Mutating a nanobody against a bacterial cold-shock protein

The target is a bacterial cold-shock protein: MAQGTVKWFKAEKGYGFLAQEDPTAPDVFVHYSAIQTEGYRTLEDGQRVQFDISDGPKGPQAENVVPL

The starting nanobody, numbered sequentially rather than by an antibody scheme, is: QLQLVETGGGLVKPGGSLRLSCVVSGFTSSGYFMAWVRQAPGKELEWVSSILLIIGETYYEDSVKGRFTISTDNAKNTLYLQMSSLKPEDTAVYYCARTLRYAPGDIGAFDHWGQGTQVTVSS

Structure prediction before any mutation:
């Protein structure tokens, strides 16, 4: 379980990147389907979030992304 | 330990083609961006091209668009740069680099570098 901020998210593409709190940690890819919100699943640049990091065959991805 | 090894450089005439390879070994986590960066004699490092591995999105410096193509072969852990319509100004040492940050052309973000391969475009 990690916390960070939305570096950017492009709603028209359905993905973006999260910056972790630790400045030495990697950025984390986020697909819109991982976002846990009511209604339209999107994020705003600079938004604070909590998330899990899952290793996948194409790299680590965010899961269970919750706005803070 | 992550290692990047470039091959495929050489001497080529103007208008020619060359394919550079970068073999990635010791890779234990997914990379986000792989890139090619070059340094001509007496010049600063110049970003050439990047690929965002998880989605395959590619980025190019304006002077190489339409002439160079970045690609990967995940089965071989290899990054490629296909260079066509080569010009004398493409003469440089070409480095393969990696970052775990979203940074399409920010040379300062790359944290692992290969040793480089020389490309010389000359008559």

Every structure and binding outcome here is a computed prediction, not a measurement.

Problem: The starting nanobody is our template, the best design so far. Its Y32 rests on target F17, D27 and P60, and its Y102 on target W8 and F17. With Y32K+Y102M, is binding tightened or loosened?

Solution: Greatly loosened, by the prediction. No reliable complex emerges. Taking two rings away from an aromatic surface is a plausible cause, though their effects cannot be separated.

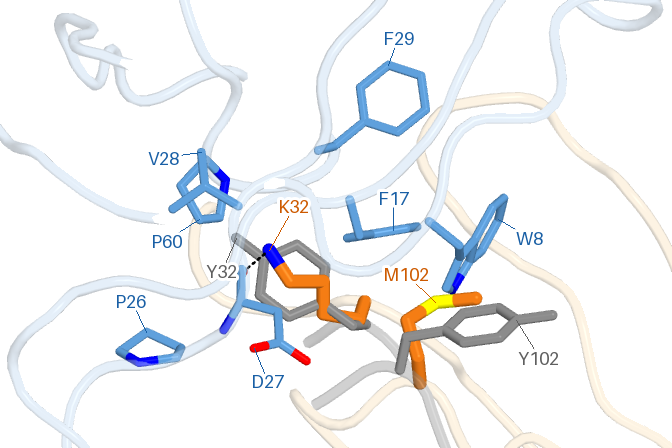
Y32K+Y102M near target W8, F17, D27 and P60, with old side chains gray, new ones orange and target residues blue. Each close-up shows one of several predicted models, with close polar atoms joined by dashes; the text counts only contacts that most of the models share.

Problem: Binder R101 hydrogen-bonds to the backbone of target P23 and leans on D27, while binder Y102 covers target W8 and F17. Would R101G+Y102F bind more weakly than the template, or more strongly?

Solution: More weakly, the model suggests. The binding position is uncertain. Glycine may make the loop too flexible, but the lost tyrosine hydroxyl could also matter.

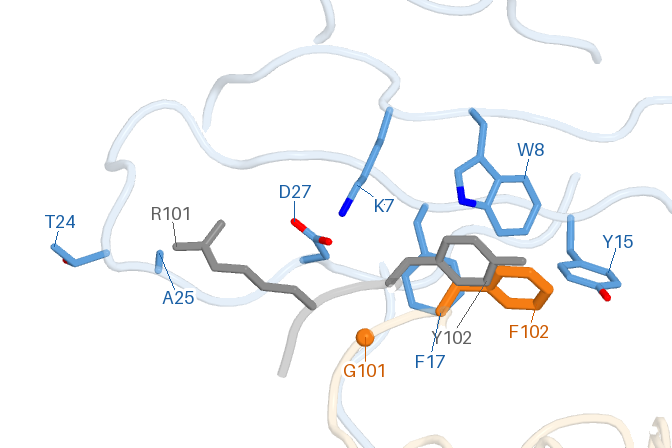
R101G+Y102F beside target W8, F17, A25 and D27.

Problem: Binder Y32 hydrogen-bonds to the target backbone at D27 and P60, as binder R101 does at P23. How does Y32R+R101L stack up against the template?

Solution: Behind it in predicted binding, with no dependable pose. Leucine's side chain cannot form hydrogen bonds, and arginine may suit target F17 poorly.

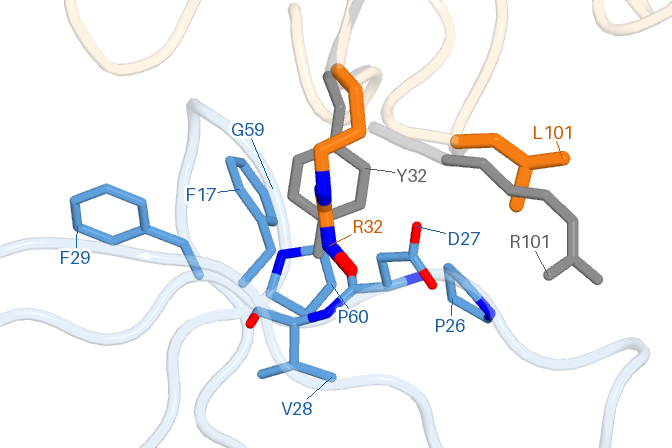
Y32R+R101L with target F17, D27 and P60.

Problem: Binder S30 grazes target K58 and G59, and binder I54 meets target F29, K58 and Q61. S30K+Y32L+I54L+R101N replaces both, along with the backbone-bonding pair from the previous trial. Does binding tighten or loosen?

Solution: It is predicted to loosen. With four mutations and no trustworthy structure, none can be singled out.

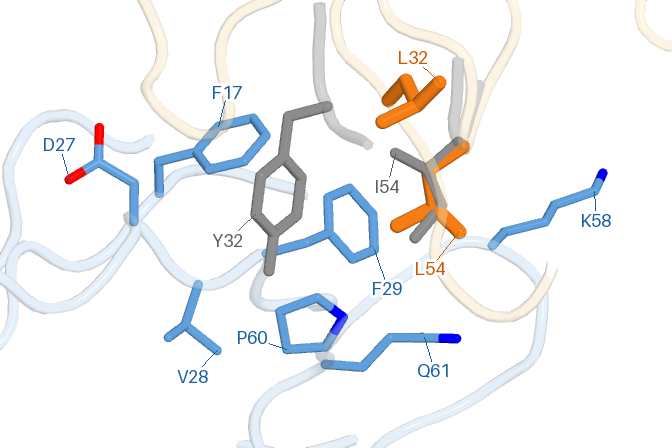
Y32L and I54L among target F17, F29, K58 and Q61.

Problem: Binder I55 lies against target Y15 and F29, and binder R101 reaches target P23 and D27. Would I55V+R101K be a weaker binder or a stronger one?

Solution: Stronger, as modelled, and it becomes the template. V55 keeps both aromatic partners. K101 retains arginine's contacts and adds a hydrogen bond to the backbone of target A25 and a salt bridge to D27. Lysine may place its charge better, although valine could share the credit.

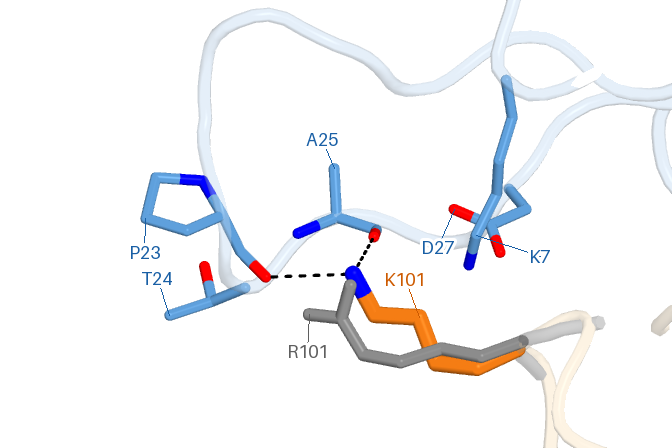
R101K beside target P23, A25 and D27.

Problem: In this template, binder Y32 only brushes target K58, and binder G105 has no stable contact. How does Y32L+G105S compare on binding?

Solution: It comes out ahead in the prediction, and both mutations carry forward. L32 settles on target F17, while S105 makes no lasting contact. A compact hydrophobic side chain probably reaches that ring more readily than tyrosine does here.

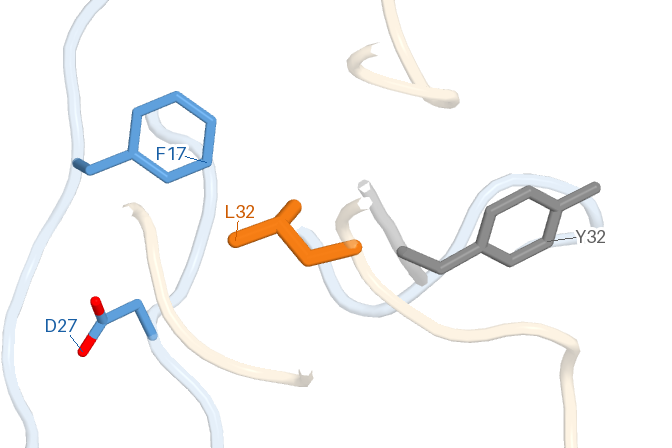
Y32L next to target F17 and D27.

Problem: Binder L52 touches target F17, while binder F33 has no steady partner on the target. With F33M+L52I, is binding tightened or loosened?

Solution: Tightened, by the look of the model, so the template takes both. I52 still touches target F17, and M33 still lacks a partner. The contacts do not explain the gain.

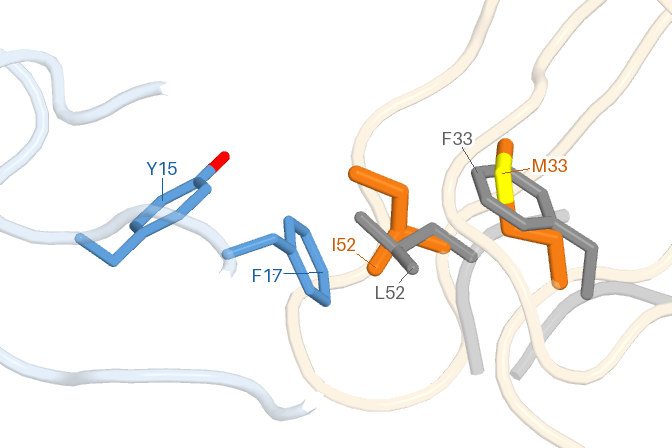
F33M+L52I with target Y15 and F17.

Problem: Binder E57 forms a salt bridge with target K13 and a hydrogen bond with Y15. Binder A109 makes no consistent contact. Would E57D+A109L bind more weakly or more strongly?

Solution: Probably neither: predicted binding is roughly equal, and the template stays. D57 keeps both bonds, and it and binder I52 now press on target Y15, but binder Y102 loses a backbone hydrogen bond to target K7. These changes may cancel.

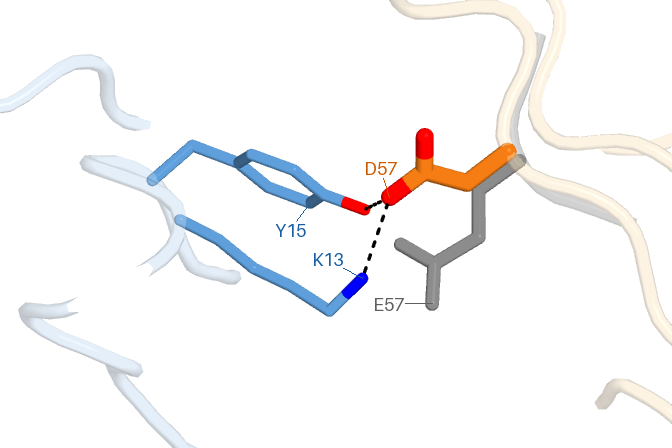
E57D facing target K13 and Y15.

Problem: Binder L32 and I52 share target F17, binder V55 meets target Y15 and F29, and binder M33 has no regular contact. How does restoring their starting residues with L32Y+M33F+I52L+V55I stack up?

Solution: Far behind in computed binding. Y32 regains its hydrogen bonds to the target backbone at D27 and P60, and the other positions keep their partners. The contacts leave the loss unexplained, a reminder that more of them need not mean a better fit.

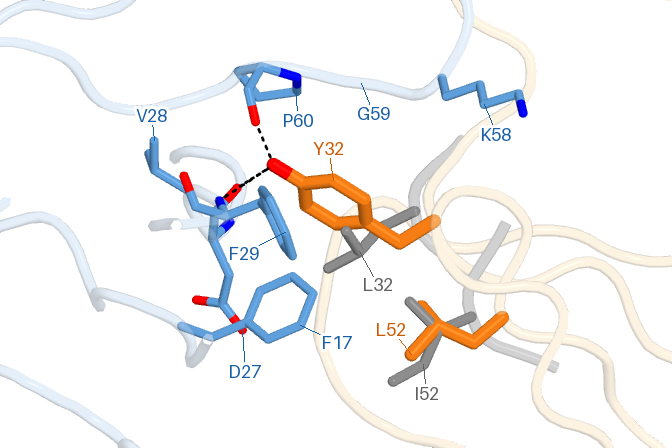
L32Y and I52L around target F17, D27 and P60.

Problem: Binder G31 skims target K58 and G59. Binder Y102 lies on target W8 and F17, with backbone hydrogen bonds to K7 and D27. Does G31R+Y102R tighten or loosen binding?

Solution: It loosens predicted binding sharply. R102 keeps the same partners, R31 stays peripheral, and binder L53 gains contact with target K58. Arginine may be a poor substitute for a ring, and both new charges sit near target lysines that could repel them.

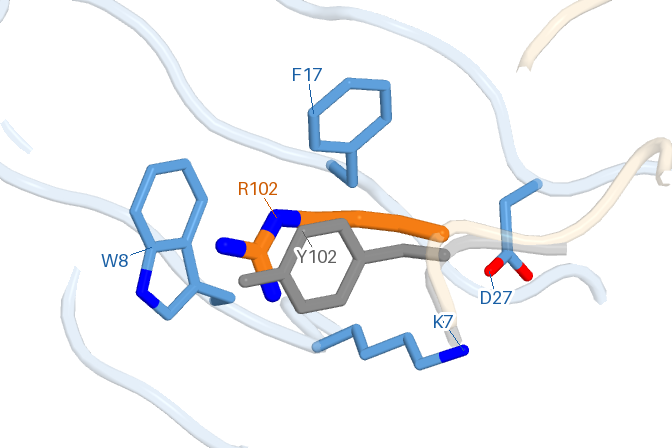
Y102R against target K7, W8, F17 and D27.

Problem: Binder L53 just reaches target K58, and the ring of binder Y102 spans target W8 and F17. Would L53Y+Y102T be weaker than the template, or stronger?

Solution: Much weaker, according to the model. Y53 remains marginal, while T102 keeps tyrosine's partners and adds hydrogen bonds to target W8 and D27. Those bonds may not make up for a broad aromatic face.

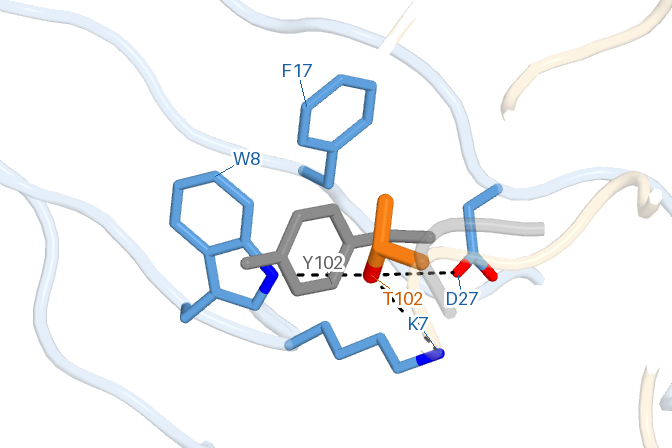
Y102T with target K7, W8, F17 and D27.

Problem: Binder L32, I54, E57 and Y102 engage target F17, F29, K13 and W8 respectively, among others. Where does L32W+I54R+E57H+Y102F stand against the template?

Solution: Far behind in predicted binding, without a credible pose. Crowding at binder position 32, a positive charge near target K58 and removal of the acid facing target K13 are all possible causes.

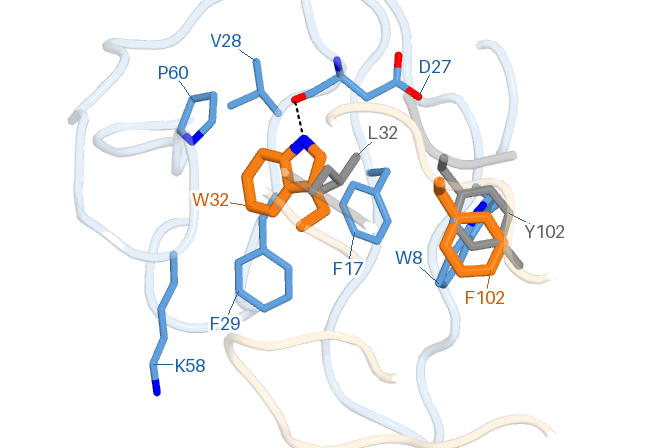
L32W and Y102F near target W8, F17, D27 and P60.

Problem: Binder V55 sits against target Y15 and F29, while binder L53 grazes target K58. With L53Y+V55Y, is binding tightened or loosened?

Solution: Loosened considerably, in the calculation. Y55 keeps both aromatic partners, and Y53 has no stable contact. The rings may be too bulky, but L53Y also appears in an earlier large loss, so V55Y cannot take the blame alone.

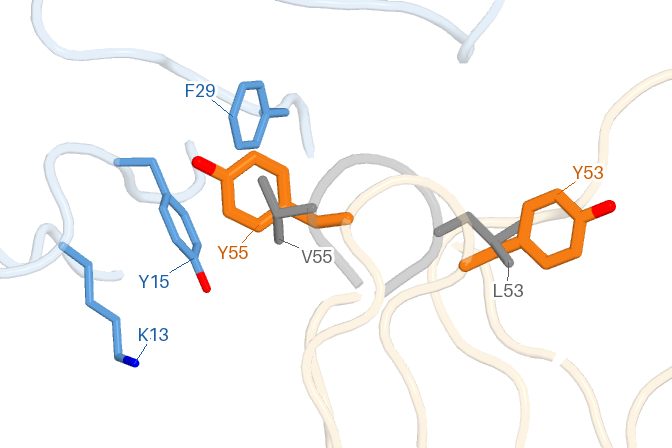
L53Y+V55Y with target K13, Y15 and F29.

Problem: Binder L32 and Y102 both touch target F17, and the tyrosine also covers target W8. Would L32F+Y102D bind more weakly or more strongly?

Solution: Far more weakly, the prediction says, and the pose is unresolved. Aspartate removes a ring and would bring negative charge near target D27, while phenylalanine may be too large for leucine's place.

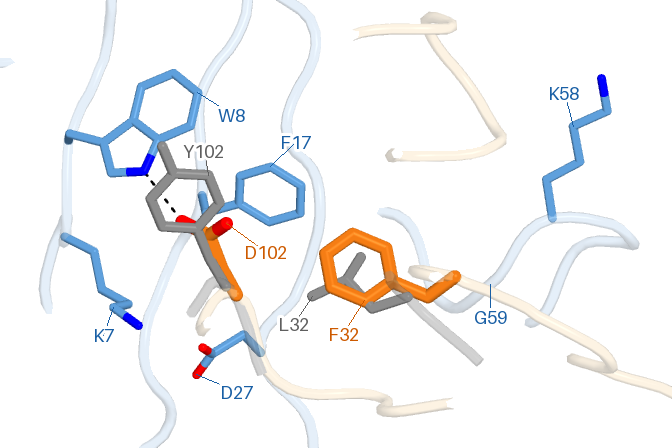
L32F+Y102D beside target W8, F17 and D27.

Problem: Binder L100 rests on target P26, and binder K101 bonds to target P23, A25 and D27. M33F+I52L+L100G+K101R changes both and undoes the earlier F33M+L52I. How does it stack up?

Solution: Far behind on modelled binding. G100 keeps the backbone-to-backbone hydrogen bond with target D27 but loses P26, and R101 holds only target P23. Contacts at binder positions 33 and 52 are unchanged. A reduced grip by this loop, CDR3, likely contributes, though reversing a favorable pair may too.

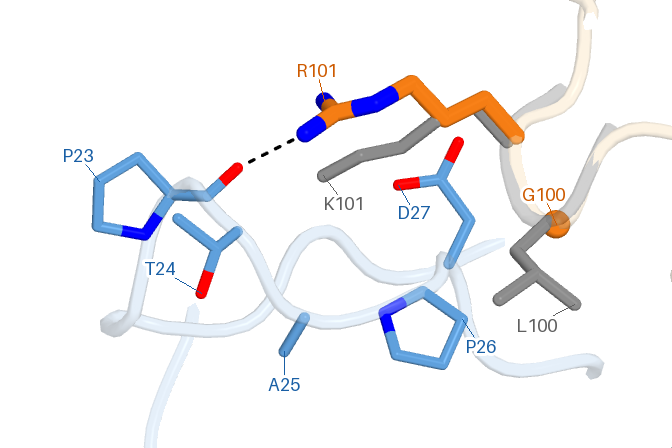
L100G and K101R along target P23, A25, P26 and D27.

Problem: Binder I54 meets target F29, K58 and Q61, and binder S30 brushes target P57. Binder E57 bonds to target K13 and Y15, while binder A109 has no steady partner. Does S30G+I54F+E57D+A109L tighten or loosen binding?

Solution: It tightens predicted binding and becomes the template. F54 keeps isoleucine's partners and extends to target G59 and P60, which binder L32 now reaches too. The gains at target Y15 and loss at K7 seen with E57D+A109L recur. Since that pair alone is about neutral and G30 stays peripheral, the new ring is the likeliest contributor, though it is not tested separately.

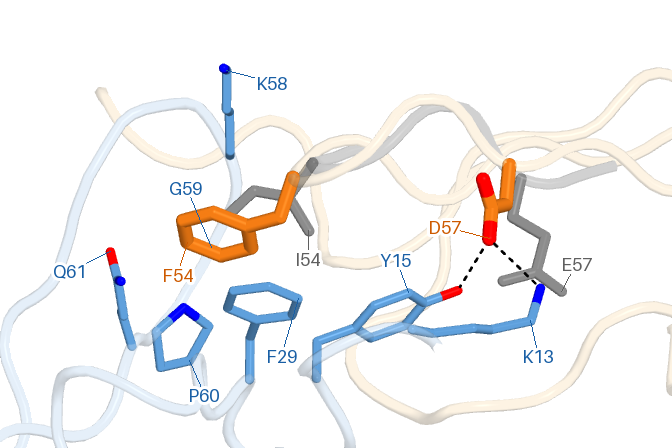
I54F and E57D with target K13, Y15, F29, G59 and P60.

Problem: Binder L32 and F54 share target G59 and P60, binder D57 pairs with target K13, and binder S29 skims the target loop around P57. Would S29N+L32K+F54M+D57A be weaker or stronger?

Solution: Much weaker, by prediction, with no convincing complex. Putting a charge in a hydrophobic spot, removing a ring and deleting a salt-bridging acid could each be costly.

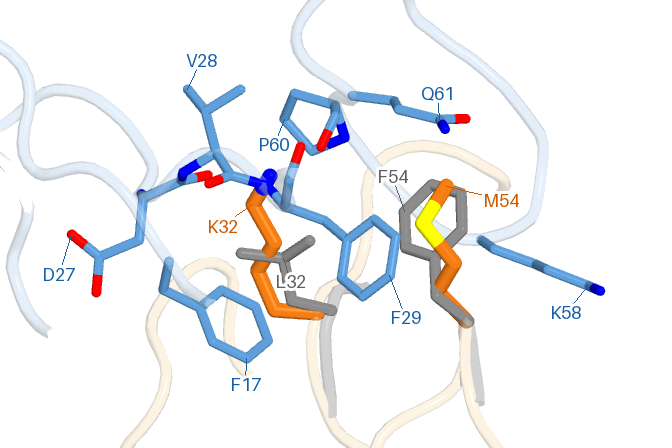
L32K and F54M, laid onto the template's pose, near target F17, F29 and P60.

Problem: Binder G31 lightly touches target P57, K58 and G59, and binder I52 spans target Y15 and F17. How does G31N+I52V compare with the template?

Solution: It falls far behind in predicted binding. N31 gains a backbone-to-backbone hydrogen bond with target P57, but V52 loses target Y15, and binder L32 leaves target G59 and P60. The lost packing seems to outweigh the new bond.

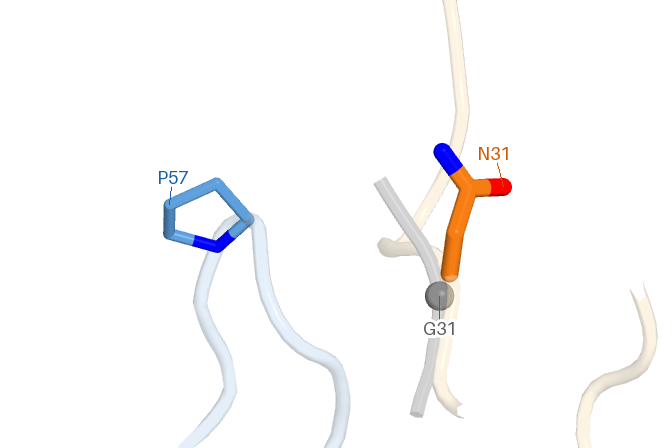
G31N next to target P57.

Problem: Binder F54 covers target F29 and the stretch from K58 to Q61, while binder V55 meets target Y15 and F29. With F54Y+V55I, is binding tightened or loosened?

Solution: Greatly loosened, as computed. I55 keeps its partners, and Y54 gains a backbone hydrogen bond with target K58 but loses P60. Binder L32 also parts from target G59 and P60, and binder I52 from target Y15. An extra hydroxyl and methyl group may be enough to unsettle a close fit.

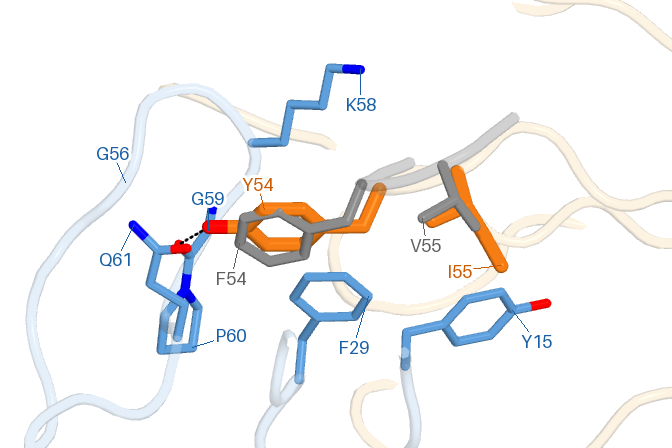
F54Y+V55I among target Y15, F29, K58 and P60.

The best design is S30G+Y32L+F33M+L52I+I54F+I55V+E57D+R101K+G105S+A109L. It has a confidently modelled interface and is predicted to bind far better than the start: QLQLVETGGGLVKPGGSLRLSCVVSGFTSGGLMMAWVRQAPGKELEWVSSIILFVGDTYYEDSVKGRFTISTDNAKNTLYLQMSSLKPEDTAVYYCARTLKYAPSDIGLFDHWGQGTQVTVSS

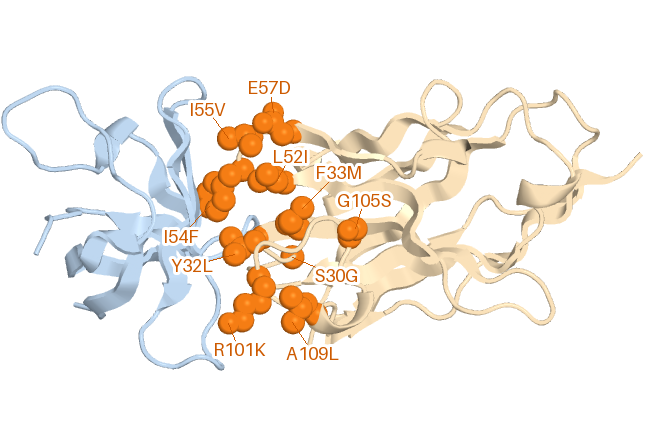
The whole final complex, with the target pale blue, the binder pale orange and side chains that differ from the start as orange spheres.

The predictions favor a binder that covers the target's aromatic face (W8, Y15, F17 and F29) with well-sized hydrophobic side chains: leucine at binder position 32, isoleucine at 52, phenylalanine at 54, valine at 55 and tyrosine at 102. Around that core, they favor either acid at binder 57 for target K13 and Y15, leucine at binder 100 for target P26, and lysine at binder 101 for the target backbone at P23 and A25. Backbone hydrogen bonds tie binder 100 and 102 to target D27.

Every trial combines mutations, so these preferences are inferences. The predictions argue against charge or large rings at binder 32, extra bulk at 53 and 55, and shortening 52 or 100. Every variant that replaces binder Y102 fares worse. Above all, they discourage trading snug packing on this face for an extra hydrogen bond.